The target is the iron acquisition regulator YbtA, an AraC-like protein from Klebsiella pneumoniae.

Target sequence: MVAGQSLVMLSLVLDEHREDASCLSCHFNPMERQKLLRAKDLLLADLTQAPGVAELARESGLSVLKIKRGFRVLFNNSVYGLFQAERMQEARRRLANGNTSVMTVAADLGYANASHFSAAFQKQFGVTPSTFKRVM

Starting minibinder: SAKARREALNAFKNKVEAAHKAGKVDLSDEGEVEALKEQYAALQKKLGIDDEDVREGQMEELQTSINYLKQ

Computed backbone of the complex, before any changes:
Amino acid sequence: MVAGQSLVMLSLVLDEHREDASCLSCHFNPMERQKLLRAKDLLLADLTQAPGVAELARESGLSVLKIKRGFRVLFNNSVYGLFQAERMQEARRRLANGNTSVMTVAADLGYANASHFSAAFQKQFGVTPSTFKRVM
Amino acid sequence: SAKARREALNAFKNKVEAAHKAGKVDLSDEGEVEALKEQYAALQKKLGIDDEDVREGQMEELQTSINYLKQ
């Protein structure tokens, strides 16, 4: 009884704190959480361009306010910040896993040219895409 | 369309790079950079890019490109 009660109390406290720390119960019900995960999927479906927050709100059935708050709470990022981070992660994966040139990866991800792609890649990873590809 | 807007913004960034390489703009001069950023913001408005988060992200990308080019 006492030992089992102590383990149950610890588990309940940890679960309660984890939910409270995420603020999901304060801001988002389970349906809203699923809609936010859907909004993330919609955002990342085409890494050449970010949809606007108003468009994500309409497509996911959430308010603009809920989208902005949800992305901060659940994904630790602004809407555009998450898009850009994921675009650079995809760029990194393609440079690491293939014979695809830096110029081709840049074009496929919607960059004007290799210079602007290199700027974004270097900001994210601390090295140019050419240097990254050479060391791989 | 979203593609047309992306291409217009990319064309602007290409013009900035070309002007820099030709010595027609000094990207180390804060006044010239601010003028370029004002032109870019006007382009965003002309293109109907109304989302504040998107505009801020695009402006950050322009600044990132400027910082890279002026090295």

All structures and outcomes here are computed predictions, not measurements.

The first variant changes binder aspartate 51 to asparagine, glycine 57 to leucine, glutamate 61 to leucine and serine 65 to threonine. The outcome is a large predicted loss of binding. No reliable complex emerges. Removing Glu61's salt bridge to target Arg87 may contribute, but the substitutions cannot be judged separately.

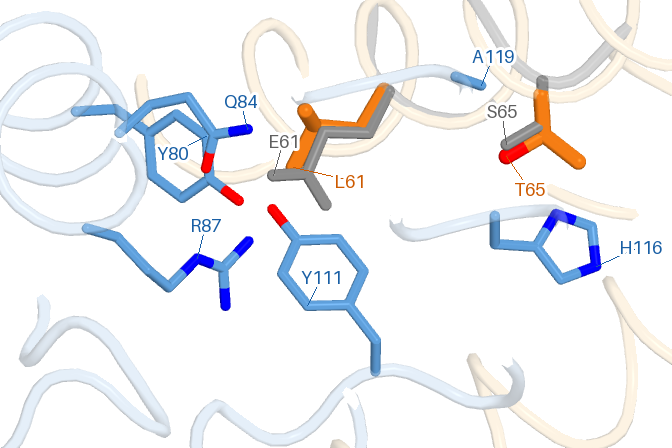
Glutamate 61 to leucine and serine 65 to threonine, overlaid on the earlier pose, with old side chains gray, new ones orange and target residues, including Arg87 and His116, blue. These views use one predicted model apiece and draw its polar contacts as dashes; a bond that most other predictions lack is treated as absent in the text.

Next to the starting design, the aspartate 53 to phenylalanine variant is predicted to bind far worse. Asp53 only grazes target Val53 and Ser78 through Tyr80, and the variant cannot be placed reliably, so the contacts leave the loss unexplained.

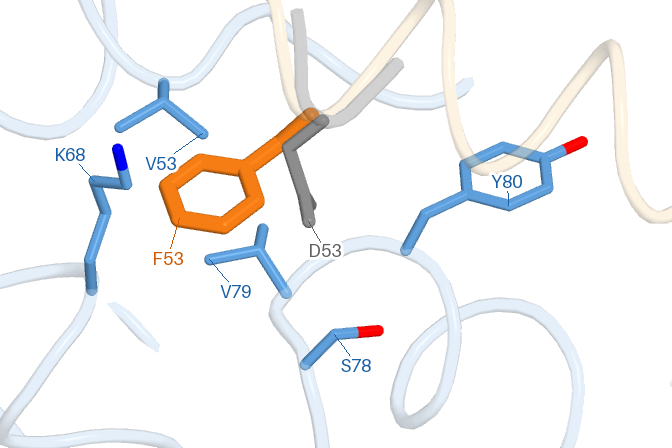
Aspartate 53 to phenylalanine, near target Val53, Lys68 and Tyr80.

With glycine 57 changed to phenylalanine, the target is engaged far better in the model. Glycine, in helix 3, hardly reaches target Tyr80, whereas the ring lies against Tyr80, Phe83 and Gln84, probably covering exposed aromatic surface. Binder Asp53 gains a salt bridge to target Lys68, while binder Glu61 loses touch with Tyr80. This becomes the current lead.

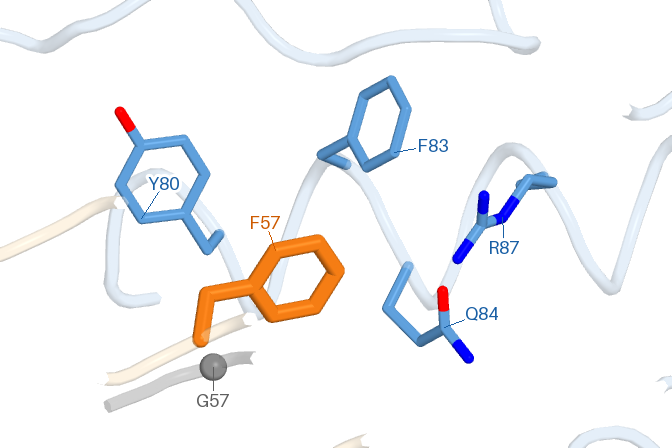
Glycine 57 to phenylalanine, near target Tyr80, Phe83 and Gln84.

In simulations, the glutamate 61 to valine variant binds far less favorably than the current lead. Valine cannot keep the salt bridge to target Arg87, and the binder's placement becomes uncertain, suggesting that this charge pair anchors helix 3.

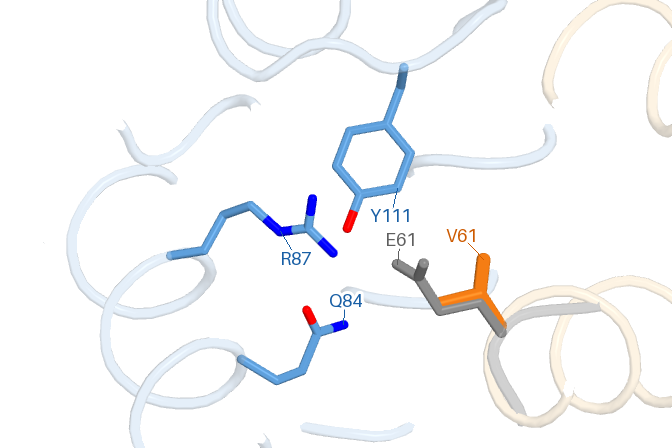
Glutamate 61 to valine, overlaid on the earlier pose near target Arg87.

Of the current lead and the asparagine 10 to isoleucine variant, the better predicted binder is the lead, by far. Isoleucine, in helix 1, still touches target Ala112 but drops the hydrogen bond to the Gly110 backbone, which nonpolar contact apparently cannot replace.

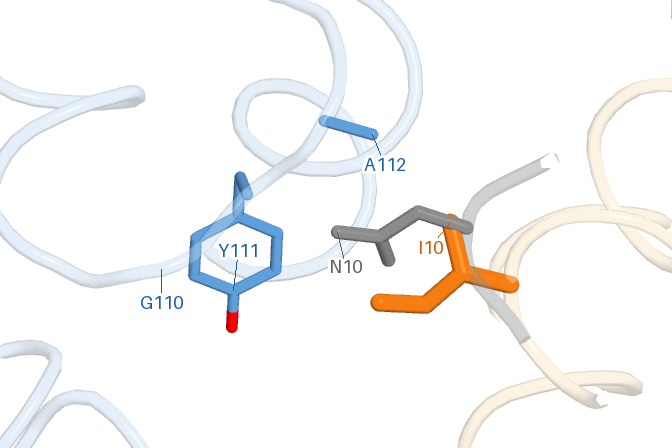
Asparagine 10 to isoleucine, near target Gly110 and Ala112.

Changing arginine 6 to glutamine, glutamine 58 to proline, glutamate 61 to serine and leucine 69 to tyrosine brings a large computed loss of binding. No dependable structure results. Losing the bridge to target Arg87 and placing proline within helix 3 are both plausible causes.

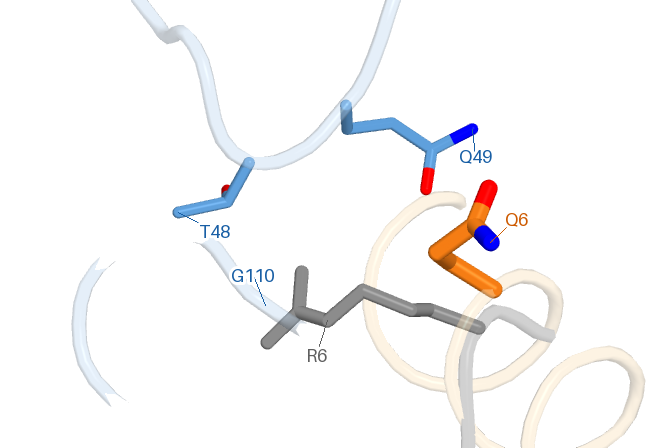
Arginine 6 to glutamine, overlaid on the earlier pose near target Thr48 and Gln49.

Another variant combines lysine 13 to glycine, asparagine 14 to methionine, glutamate 17 to methionine and glutamate 61 to alanine. Next to the current lead, it is predicted to bind far worse. Its position is unresolved. The replaced residues supply polar bonds to target Arg87, Asn113, Ser115 and His116, so the damage may be shared.

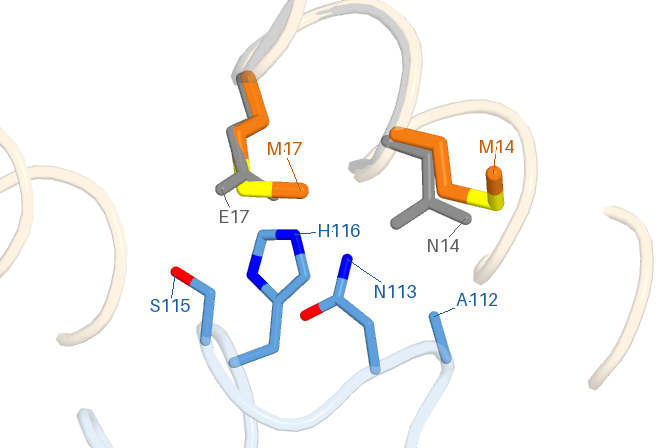
Asparagine 14 and glutamate 17 to methionine, overlaid on the earlier pose near target Asn113 and Ser115.

With glutamate 17 to lysine, aspartate 53 to asparagine, phenylalanine 57 to tyrosine and threonine 64 to aspartate in place, modelled binding is far worse. The complex is too uncertain to interpret, though charges change opposite target Asn113, Lys68 and Lys123.

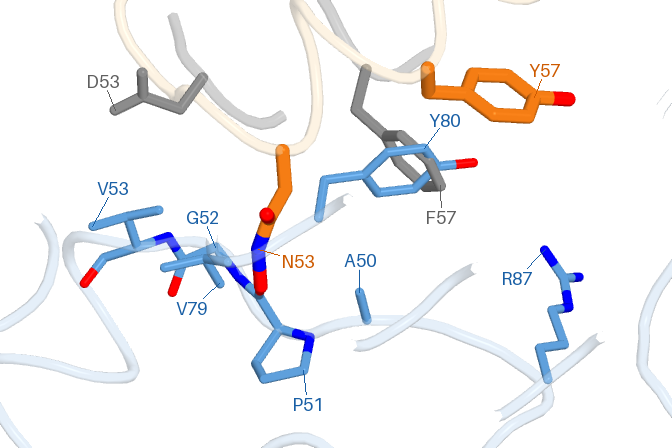
Phenylalanine 57 to tyrosine and aspartate 53 to asparagine, near target Val53 and Tyr80.

In simulations, the glutamine 71 to asparagine variant binds about as favorably as the current lead. The shorter side chain loses a hydrogen bond to target Gln122, which seems to matter little at the binder's tip. Gln71 stays.

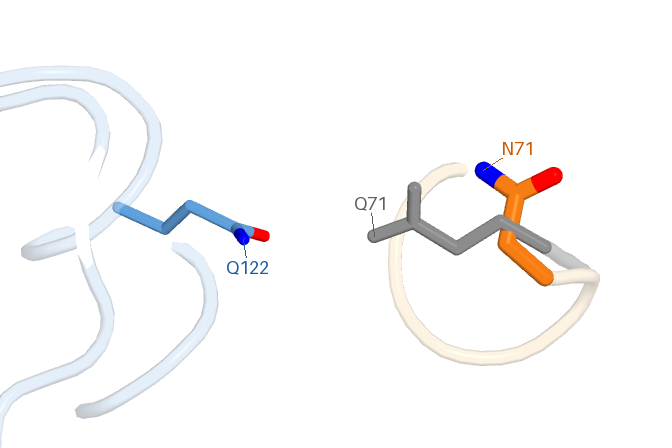
Glutamine 71 to asparagine, near target Gln122.

Between the current lead and the arginine 6 to lysine variant, the prediction favors the lead. Arginine rests against target Thr48 and hydrogen-bonds to it, whereas lysine bonds to its backbone and leans on target Gly110. Arginine's broader, flat end may fit better here.

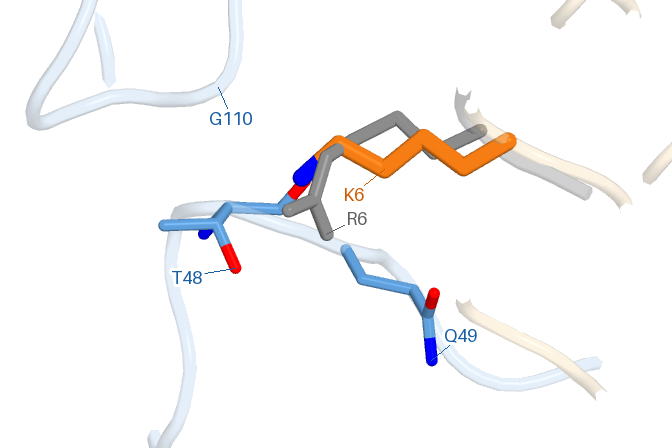
Arginine 6 to lysine, near target Thr48 and Gly110.

The outcome of valine 54 to glutamine is a large predicted gain in binding. Valine only brushes target Pro51, Gly52 and Tyr80. Glutamine settles against Gly52 and hydrogen-bonds to the Ala50 backbone, so its longer reach and amide probably suit this target loop. The variant becomes the current lead, with Phe57 retained.

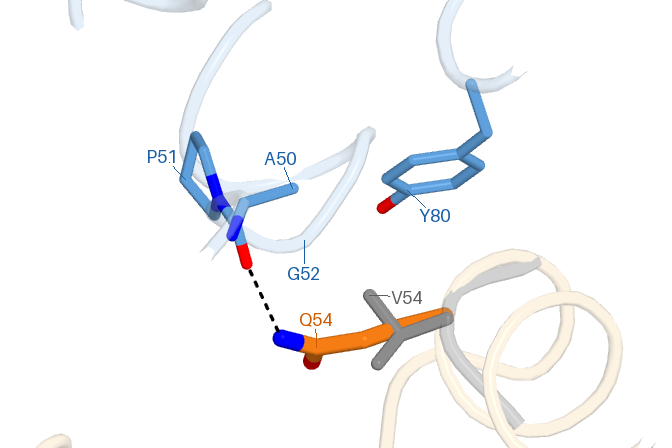
Valine 54 to glutamine, near target Ala50 and Gly52.

Next to the current lead, the asparagine 10 to phenylalanine variant is predicted to bind worse. The ring spreads over target Gly110, Tyr111, Ala112 and His116 but, like isoleucine, forfeits the bond to the Gly110 backbone. Wider contact appears insufficient to compensate.

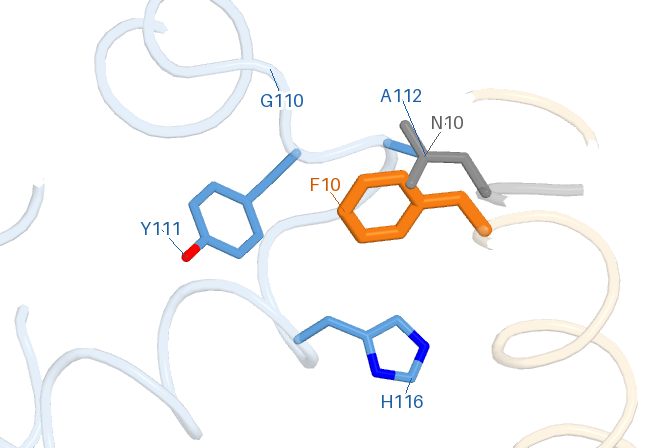
Asparagine 10 to phenylalanine, near target Gly110, Tyr111 and His116.

With aspartate 51 changed to glutamate, the target is engaged less well in the model. This binder loop residue keeps its hydrogen bonds to the backbone of target Val53 and Ala54, but the binder loses some packing against target Gly52 and Val53. The extra length may loosen the local fit.

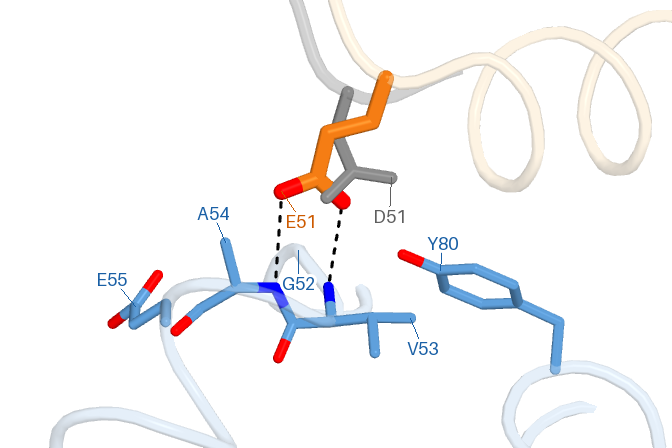
Aspartate 51 to glutamate, near target Gly52, Val53 and Ala54.

In simulations, the glutamate 61 to lysine variant binds far less favorably. No trustworthy arrangement is found. Lysine would face the likewise positive target Arg87, and together with the valine result this argues for an acid here.

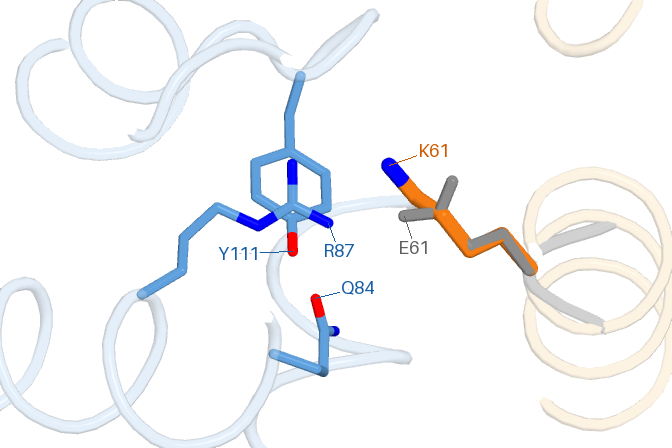
Glutamate 61 to lysine, overlaid on the earlier pose near target Arg87.

Of the current lead and the aspartate 53 to leucine variant, the better modelled binder is the lead. Leucine contacts target Val53, Lys68 and Tyr80, but sacrifices the salt bridge to Lys68, which seems worth more than the added packing.

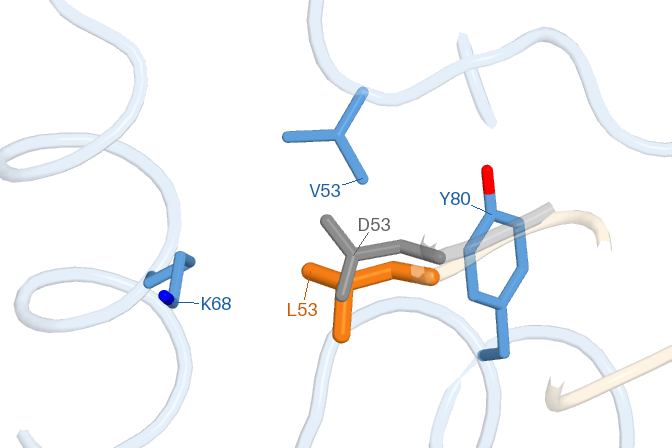
Aspartate 53 to leucine, near target Val53, Lys68 and Tyr80.

Changing lysine 3 to histidine, asparagine 10 to tyrosine, aspartate 51 to asparagine and glutamine 54 to lysine gives a large predicted loss of binding. The binder finds no convincing position. Disturbed bonds to the target backbone at Ala50, Val53, Ala54 and Gly110 could each contribute.

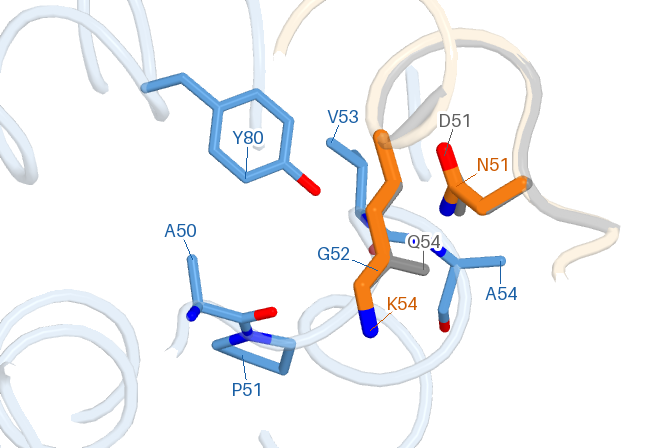
Aspartate 51 to asparagine and glutamine 54 to lysine, overlaid on the earlier pose near target Ala50 through Ala54.

A further variant combines asparagine 14 to tyrosine, glutamate 17 to tyrosine, threonine 64 to glutamate and tyrosine 68 to asparagine. Beside the current lead, it is expected to bind far worse. The original residues bond to target Asn113 and Ser115 and cover the helix around Ala119. Without a reliable new structure, the cause stays open.

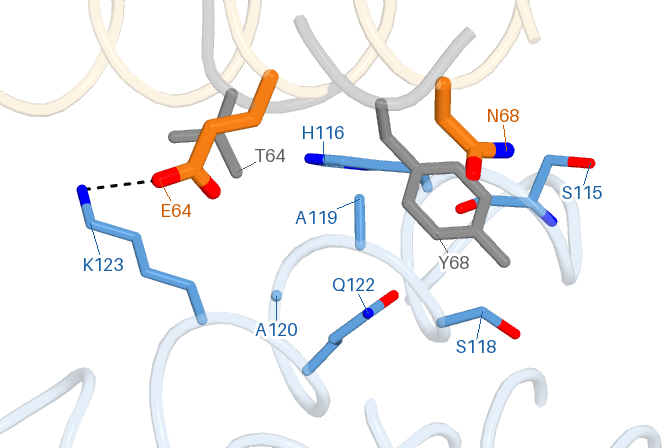
Tyrosine 68 to asparagine and threonine 64 to glutamate, near target Ala119, Gln122 and Lys123.

With alanine 2 to serine, asparagine 10 to histidine, lysine 13 to tyrosine and serine 65 to phenylalanine in place, predicted binding is better than the current lead's. Ser2 hydrogen-bonds to target Gln49. His10 preserves the bond to the target's Gly110 backbone while adding contact with Tyr111. Tyr13 and Phe65 give up hydrogen bonds to target His116 but lie against it, also reaching Ala112 and Ser115, respectively. No substitution can be credited alone, and all are carried forward.

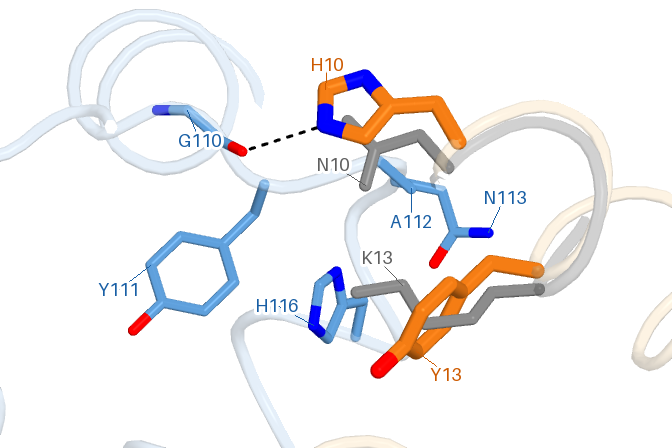
Asparagine 10 to histidine and lysine 13 to tyrosine, near target Gly110, Tyr111, Ala112 and His116.

That variant is the best overall, predicted to bind far better than the start. It carries Ser2, His10, Tyr13, Gln54, Phe57 and Phe65.

Final sequence: SSKARREALHAFYNKVEAAHKAGKVDLSDEGEVEALKEQYAALQKKLGIDDEDQREFQMEELQTFINYLKQ

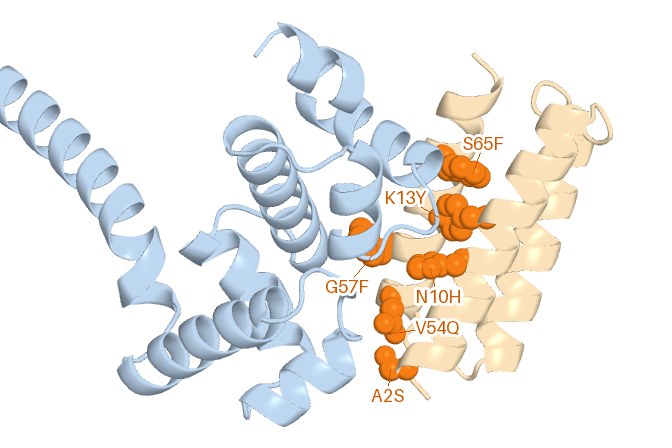
The final complex, with the target pale blue, the binder pale orange and side chains that differ from the start as orange spheres.

The predictions favor phenylalanine at binder position 57, against target Tyr80 and Phe83, flanked by acids at 53 and 61 that pair with target Lys68 and Arg87. They also favor binder side chains that hydrogen-bond to the target's backbone: aspartate at 51, glutamine at 54, and asparagine or histidine at 10. Aromatics at 13 and 65 appear to suit the surface around target His116, though they are supported only as part of a group. Arginine is preferred to lysine at 6, while 71 tolerates a shorter amide. The predictions argue against removing or reversing the charge at 61, lengthening the acid at 51, and trading the polar bonds at 10 or 53 for hydrophobic bulk.